Biochemist: The target is a two-component system response regulator from Labrys okinawensis, or possibly one domain of it. Such proteins relay signals in bacteria and are typically switched by phosphorylation of an aspartate. The binder is a minibinder of 73 residues.

Target sequence: MTSTQPLFVIAVIDDDRDVLGSLRFLLEAEDFKVRTYLSGAACLSQMASFAPDCFVIDYKMDEMDGLQLAQLLRERGQHGPVVLITGYPDDMIEHKAHRAGIQHVVLKPHIAESLVANVRAAIANKGFPNDIR

Starting binder sequence: MSKEEEEEEEEELERRYLRLWIDILIELLQIYRYVKKKGDPESEKELKEIREIYDELFKIMEKALKEFKERRQ

Predicted structure:
Amino acid sequence: MTSTQPLFVIAVIDDDRDVLGSLRFLLEAEDFKVRTYLSGAACLSQMASFAPDCFVIDYKMDEMDGLQLAQLLRERGQHGPVVLITGYPDDMIEHKAHRAGIQHVVLKPHIAESLVANVRAAIANKGFPNDIR
Amino acid sequence: MSKEEEEEEEEELERRYLRLWIDILIELLQIYRYVKKKGDPESEKELKEIREIYDELFKIMEKALKEFKERRQ
């Protein structure tokens, strides 16, 4: 079952359990190890001893949006790349994400192809200091 | 074309098939969320029907994924 290639660990944050299940299946089929979190708060509380290779964060969440979560993760020493998922096409969201150091935004619909490509691209770019800007 | 190349093409097609299933399920969840957020009291039957459809499609996708993983062992 396991690939002979290194398994990158992807943290996925979305407040919809069914979306998390679907994204887990997608990413596991692409040979990633996946950890899922139902909220930004759950993610923040559990990240102290764990550094995933990439974060996949849903933008629209109730208590804390995905940009706020990404900023808090950075403040707590998590510097892994972030892929932001949004179902709302807004010319400001890509601009806001870019200012937050997020270079990968995936729009709904048609997540599956775009998400995998963006996660792979984000992982390939890590190790560049100061790419948060 | 070599046997290895044919197997890689089949695997790529299977991965695309699974991605299509994931996209279908996620789009159905978007419809569910939209109906729920509109908050119409008469939508409860529609929400239940959408949920039942999602559960059946999820079972089909889950079976396809399991078979894909077993083939790769």

Where does the binder sit?

Structural biologist: On a surface that is part greasy, part charged. The target's Val19, Leu23, Phe25, Leu26, Ala29, Ile111 and Ala112 offer nonpolar contact. Around them lie acids, Asp16, Asp18, Glu28, Glu30, Asp31 and Glu113, and a loop of Lys108, Pro109 and His110. Two binder helices cover this. Helix 1 supplies Arg15, Arg19, Ile22, Asp23, Ile26, Glu27, Leu29, Gln30 and Arg33; helix 2 supplies Arg51, Tyr54, Phe58, Met61, Glu62, Leu65, Lys69 and Arg72. Everything here, structures and outcomes alike, is computed by a model that judges the interface; nothing has been measured.

Biochemist: Start with I22W, in the middle of helix 1. Is this variant going to bind the target worse?

Structural biologist: Yes, worse, by prediction, so the starting design remains the incumbent. Ile22 nestles against the target's Ser22, Leu26 and Ala112. With Trp22 the model can't settle on a reliable complex, so no new contacts can be read. Trp is much larger than Ile, and I infer that this spot has little room for it.

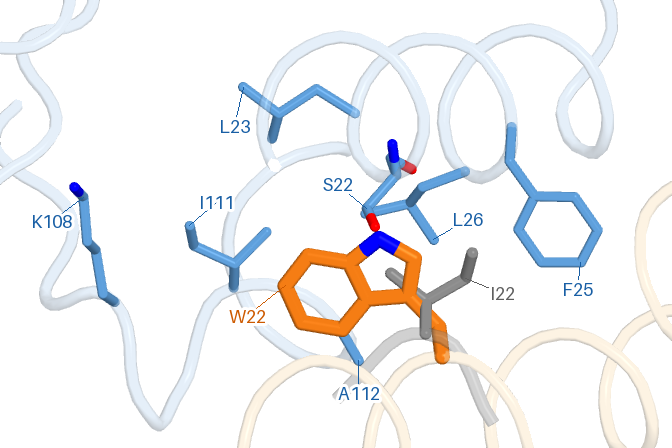
Close-up of I22W, old side chain gray and new one orange, with the target's Ser22, Leu23, Phe25, Leu26, Lys108, Ile111 and Ala112 in blue. These views use one predicted model apiece and draw its polar contacts as dashes; the description keeps to bonds found in a majority of the models.

Biochemist: Suppose R19K, E27V and Q30R were present together, all on helix 1. Would this binder become a poorer binder of the target?

Structural biologist: Yes, a poorer one, the model expects, and the incumbent stands. Arg19 pairs with the target's Glu30 and lies against Ala112 and Glu113; Glu27 touches Pro109; Gln30 rests on Lys108. The altered complex isn't modelled with confidence. Three changes arrive at once, so this variant can't say which one does the harm.

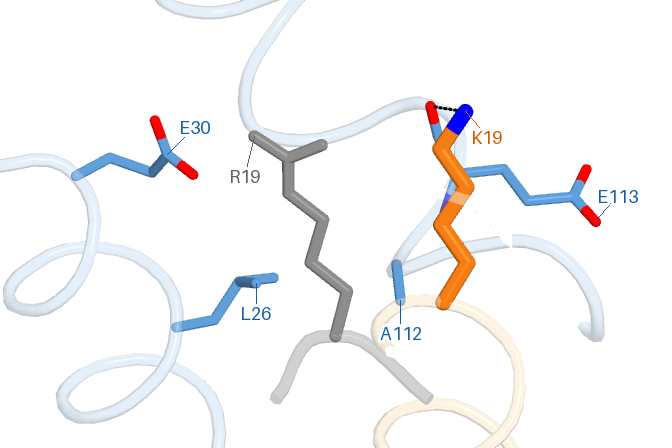
Close-up of R19K, with the target's Leu26, Glu30, Ala112 and Glu113.

Biochemist: Now R15L, near the start of helix 1. Is the interaction with the target likely to be reinforced?

Structural biologist: No, likely left as is, so the change isn't adopted. Arg15 forms salt bridges with the target's Glu30 and Asp31 and hydrogen-bonds to the backbone of Ala29. Leu15 gives all that up and keeps only a nonpolar contact with Ala29. Perhaps that contact makes up for the lost charge pairing.

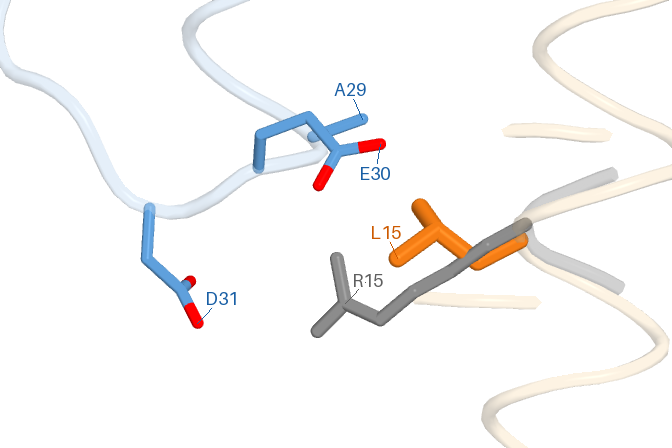
Close-up of R15L, with the target's Ala29, Glu30 and Asp31.

Biochemist: How does Q30R, by itself on helix 1, change affinity for the target?

Structural biologist: Probably lowers it, and the incumbent is unchanged. Gln30 is neutral and lies along the target's Lys108. Arg30 would bring a positive charge towards another positive charge, a likely reason for the drop. The new complex is too uncertain to show where Arg30 goes.

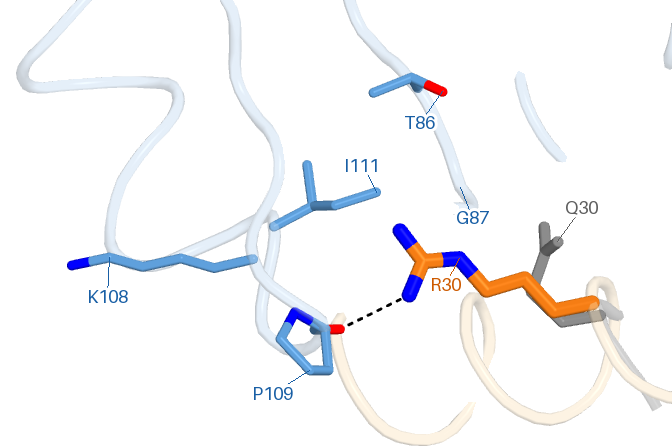
Close-up of Q30R, with the target's Thr86, Gly87, Lys108, Pro109 and Ile111.

Biochemist: On helix 2, is the R51N variant going to bind the target worse?

Structural biologist: Yes, worse, according to the model; Arg51 stays. It makes a salt bridge with the target's Asp18. Asn51 is shorter and carries no charge, so it can't replace that pairing, which probably accounts for the loss. Here too, the variant's pose is unreliable.

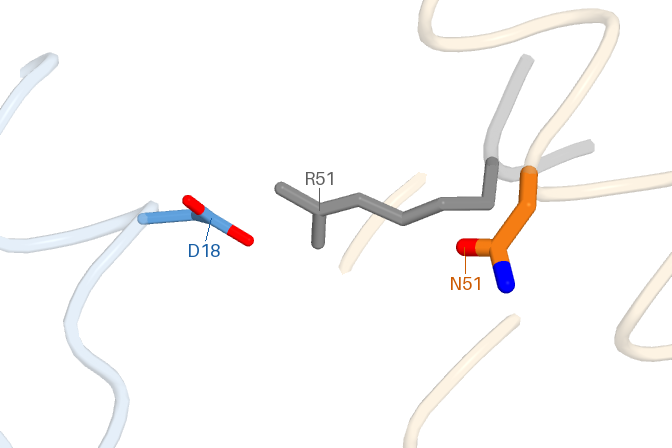
Close-up of R51N, with the target's Asp18.

Biochemist: Suppose E8Q were present, in the acidic stretch at the front of helix 1. Would this become a poorer binder of the target?

Structural biologist: No, about as good as before, by prediction, so the incumbent keeps Glu8. Neither Glu8 nor Gln8 holds a steady contact with the target. Removing one charge out there seems to matter little.

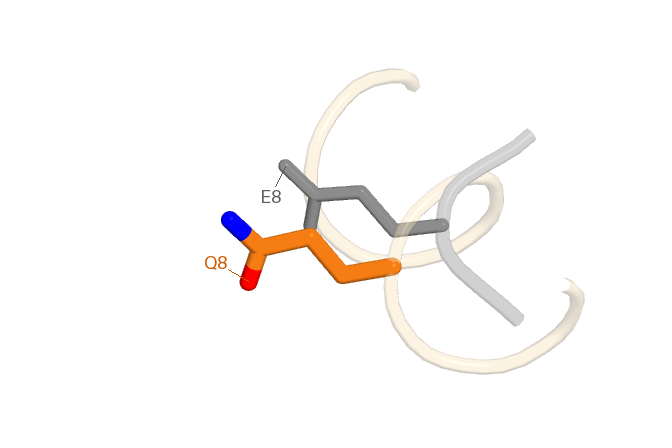
Close-up of E8Q, with no target residue close enough to be drawn.

Biochemist: Is the interaction with the target likely to be reinforced by M61A, on helix 2?

Structural biologist: Yes, likely reinforced, and M61A is carried forward. Met61 lies against the target's Phe25, while the much smaller Ala61 makes no steady contact. On contacts alone, that looks like a loss, so they don't explain the gain. Relief of crowding near Phe25 is possible, but that is a guess.

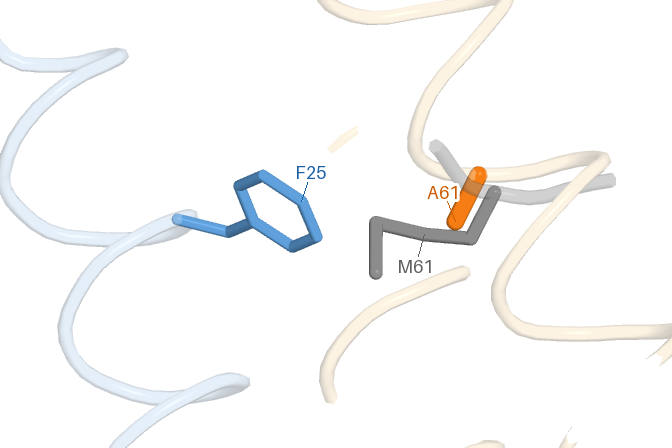
Close-up of M61A, with the target's Phe25.

Biochemist: With Ala61 in place, how does K69Y, towards the end of helix 2, change affinity for the target?

Structural biologist: Probably lowers it, so Lys69 stays. In this incumbent, Lys69 only just reaches the target's Glu28, but its positive charge suits that acid. Tyr69 is neutral and bulkier, and the model finds no dependable placement for the complex. Loss of the favourable charge is a plausible cause.

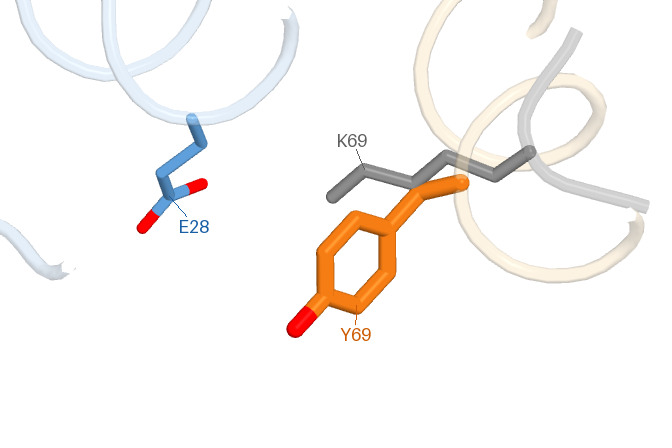
Close-up of K69Y, with the target's Glu28.

Biochemist: Is the Y54F variant, also on helix 2, going to bind the target worse?

Structural biologist: No, better, the model predicts, and Y54F joins M61A in the incumbent. Tyr54 lies against the target's Asp18 and hydrogen-bonds to Ser22. Phe54 keeps the first contact and loses the second. The hydroxyl may cost more to bury than its hydrogen bond returns. Nearby, the binder's Phe58 gains contact with Gly21, while Arg19 loses its salt bridge with Glu113.

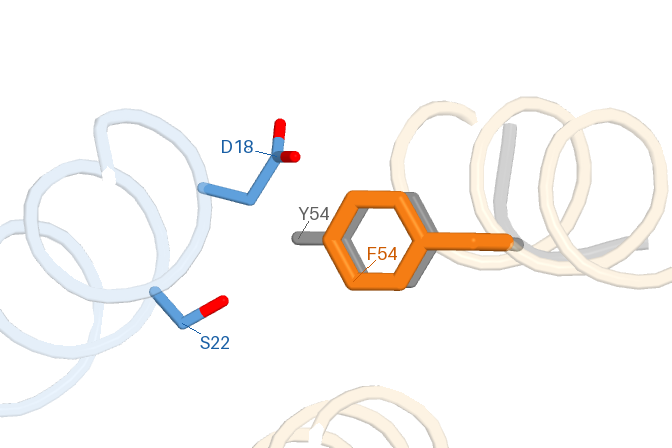
Close-up of Y54F, with the target's Asp18 and Ser22.

Biochemist: Suppose I26F were present, on helix 1. Would this binder become a poorer binder of the target?

Structural biologist: Yes, a poorer one, by prediction, and Ile26 is retained. Ile26 touches the target's Val19, Lys108 and Ile111. Phe26 touches all three and adds Ser22 and Leu23, so more contact comes with a worse result. The contact list doesn't explain that; the bulkier ring may fit at some hidden cost.

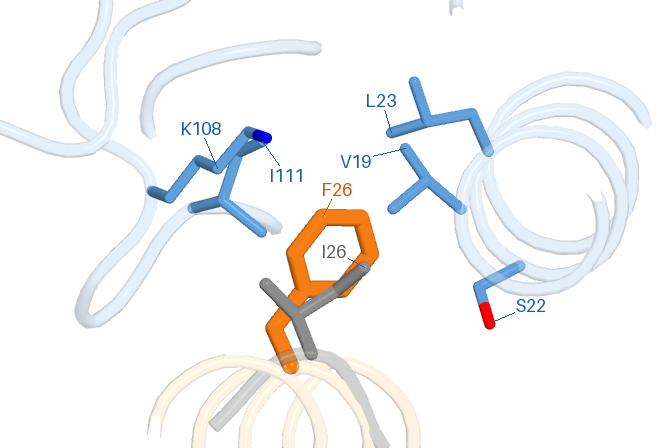
Close-up of I26F, with the target's Val19, Ser22, Leu23, Lys108 and Ile111.

Biochemist: R15L again, now alongside Ala61 and Phe54. Is the interaction with the target likely to be reinforced?

Structural biologist: No, likely left as is, and Arg15 remains. The exchange is the same as before: the salt bridges with the target's Glu30 and Asp31 and the hydrogen bond to Ala29's backbone give way to nonpolar contact with Ala29. Both side chains appear tolerable here, whichever background they sit in.

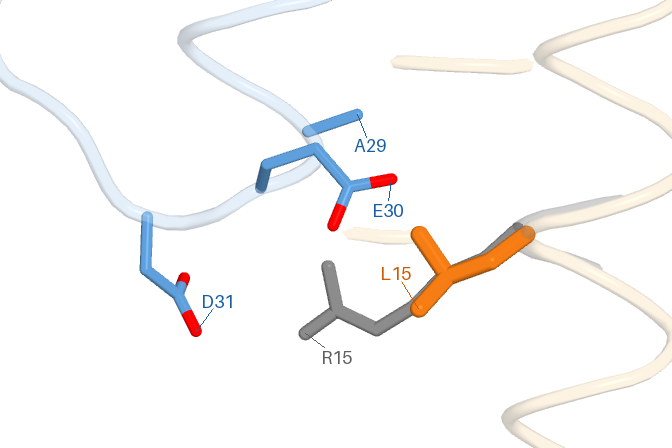
Close-up of R15L on the newer incumbent, with the target's Ala29, Glu30 and Asp31.

Biochemist: How does E27V alone, on helix 1, change affinity for the target?

Structural biologist: Probably lowers it, and by a large margin, so Glu27 stays. Glu27 rests on the target's Pro109; Val27 hardly reaches it. Pro109 also lies between Lys108 and His110, so an acid probably suits this basic stretch better than a neutral side chain does.

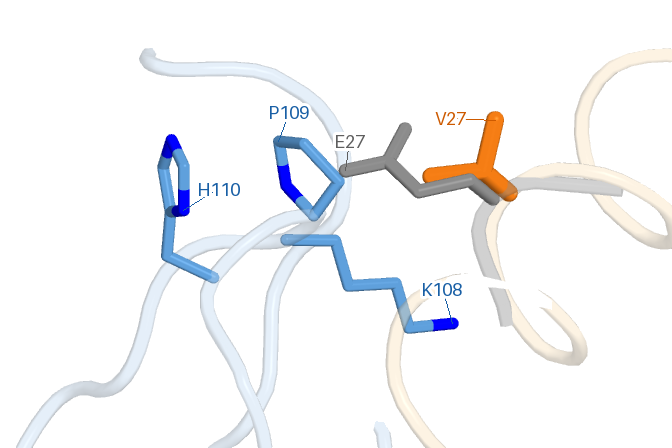
Close-up of E27V, with the target's Lys108, Pro109 and His110.

Biochemist: Next to Ile22 is Trp21. Is the W21M variant going to bind the target worse?

Structural biologist: No, better, in the model's estimate, and W21M is carried forward with Y54F and M61A. Neither Trp21 nor Met21 holds a steady contact with the target, so any effect is indirect. The binder's Ile22 picks up the target's Phe25 and lets go of Ala112. That may be part of the reason, but the contacts don't settle it.

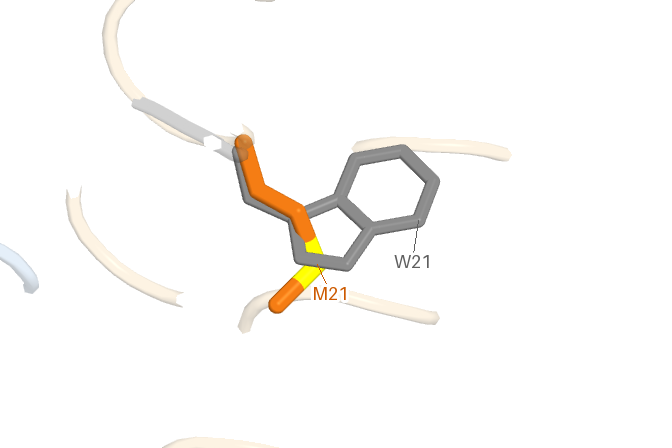
Close-up of W21M, with no target residue close enough to be drawn.

Biochemist: Suppose E62Q were present, on helix 2. Would this become a poorer binder of the target?

Structural biologist: Yes, a far poorer one, the model expects; Glu62 stays. Yet Glu62 and Gln62 both lie against the target's Phe25. The change removes a negative charge, and the binder's Phe68 loses its contact with Ala29. Neither observation clearly accounts for so large a drop.

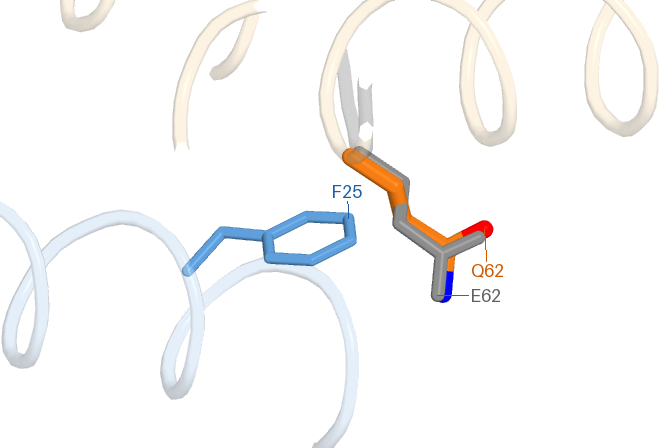
Close-up of E62Q, with the target's Phe25.

Biochemist: I26F once more, now with Met21 present. Is the interaction with the target likely to be reinforced?

Structural biologist: No, likely undermined, and badly; Ile26 stays. Phe26 gains the target's Leu23 but loses Lys108. Around it, three binder residues lose contacts: Ile22 with Phe25, Leu25 with Ser22, and Gln30 with Lys108. Arg19 regains its salt bridge with Glu113, which evidently isn't enough. The larger side chain probably disturbs its neighbours.

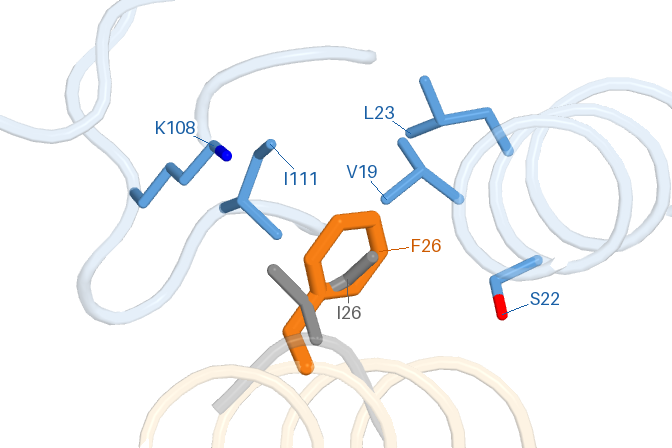
Close-up of I26F on the newer incumbent, with the target's Val19, Ser22, Leu23, Lys108 and Ile111.

Biochemist: Three changes on helix 1 together: L18M, I22A and Y32R. How do they change affinity for the target?

Structural biologist: Probably raise it, so all three are carried forward. Leu18 hardly meets the target's Ala29, whereas Met18 lies against both Phe25 and Ala29. Ala22 gives up Ser22 but keeps Phe25 and Leu26. Tyr32 has no steady contact; Arg32 forms salt bridges with Asp16 and Asp18, a sensible match of charge. Met21 now reaches Phe25 as well. No variant separates the three, so the credit can't be divided.

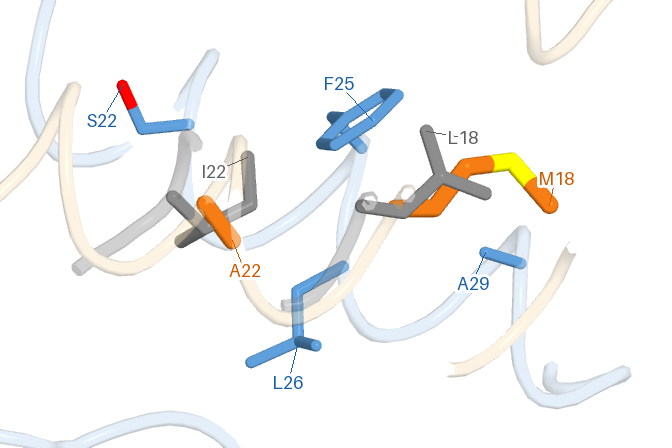
Close-up of L18M and I22A, with the target's Ser22, Phe25, Leu26 and Ala29.

Biochemist: Is the K48A variant, on helix 2, going to bind the target worse?

Structural biologist: No, about equally well, by prediction, so the incumbent keeps Lys48. Neither side chain has a steady contact with the target, which fits the flat result.

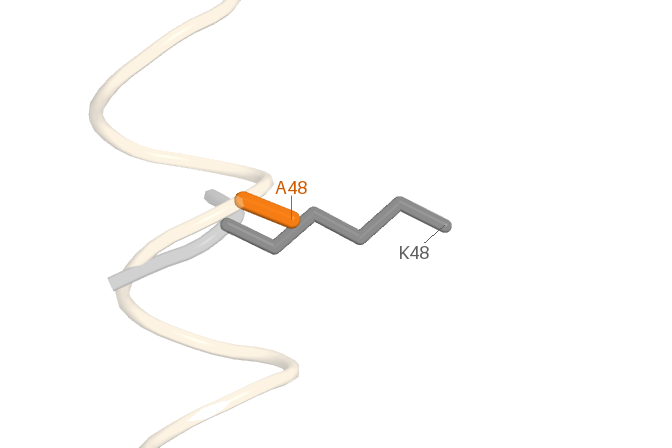
Close-up of K48A, with no target residue close enough to be drawn.

Biochemist: Suppose I31E on helix 1 were present with A64Y and R72Q on helix 2. Would this binder become a poorer binder of the target?

Structural biologist: No, about as good as before, the model suggests, and none of the three is adopted. Positions 31 and 64 make no steady contact before or after. Arg72 has a salt bridge with the target's Asp31, which Gln72 scarcely reaches. The binder's Lys69 shifts its salt bridge from Glu28 to Asp31 and hydrogen-bonds to Glu28's backbone, perhaps covering the loss. Effects that cancel can't be ruled out.

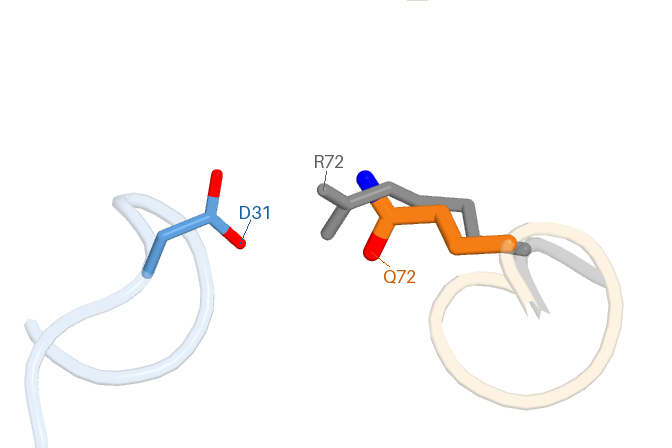
Close-up of R72Q, with the target's Asp31.

Biochemist: Which design stands as the overall best?

Structural biologist: The one carrying L18M, W21M, I22A, Y32R, Y54F and M61A. It is predicted to be a far better binder than the starting design, with a confidently modelled interface.

Final binder sequence: MSKEEEEEEEEELERRYMRLMADILIELLQIRRYVKKKGDPESEKELKEIREIFDELFKIAEKALKEFKERRQ

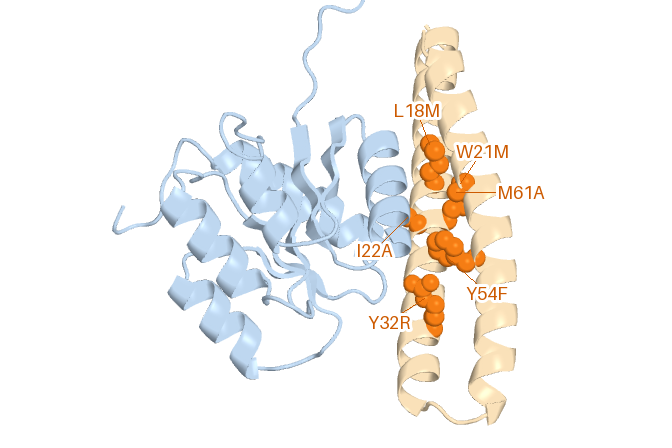
The whole final complex, target pale blue and binder pale orange, with the side chains that differ from the start as orange spheres.

Biochemist: So what does this target want from a binder?

Structural biologist: On helix 1, the predictions favor modest nonpolar side chains facing the target's greasy patch. Ile26 is preferred to Phe in both backgrounds tried. At position 22, Trp does poorly, while Ala appears in a successful combination. Met18 and Met21 both lie against Phe25 in the best design, though only W21M is tested alone.

Charge should complement the surface. Arg51 suits Asp18, Lys69 suits Glu28, and Arg32 may help near Asp16 and Asp18, although it arrives with other changes. Near Lys108 and Pro109, keep Gln30 neutral and Glu27 acidic; avoid Arg at 30 and Val at 27. Not every salt bridge is essential: Leu does about as well as Arg at 15, and Gln72 is tolerated, at least alongside I31E and A64Y.

On helix 2, Phe54 is favored over Tyr and Ala61 over Met, while Glu62 should stay, for reasons the contacts leave open. The broader lesson is that counting contacts can mislead: Phe26 touches more of the target in one background and is still predicted to bind less well, while Ala61 touches less and is predicted to bind better.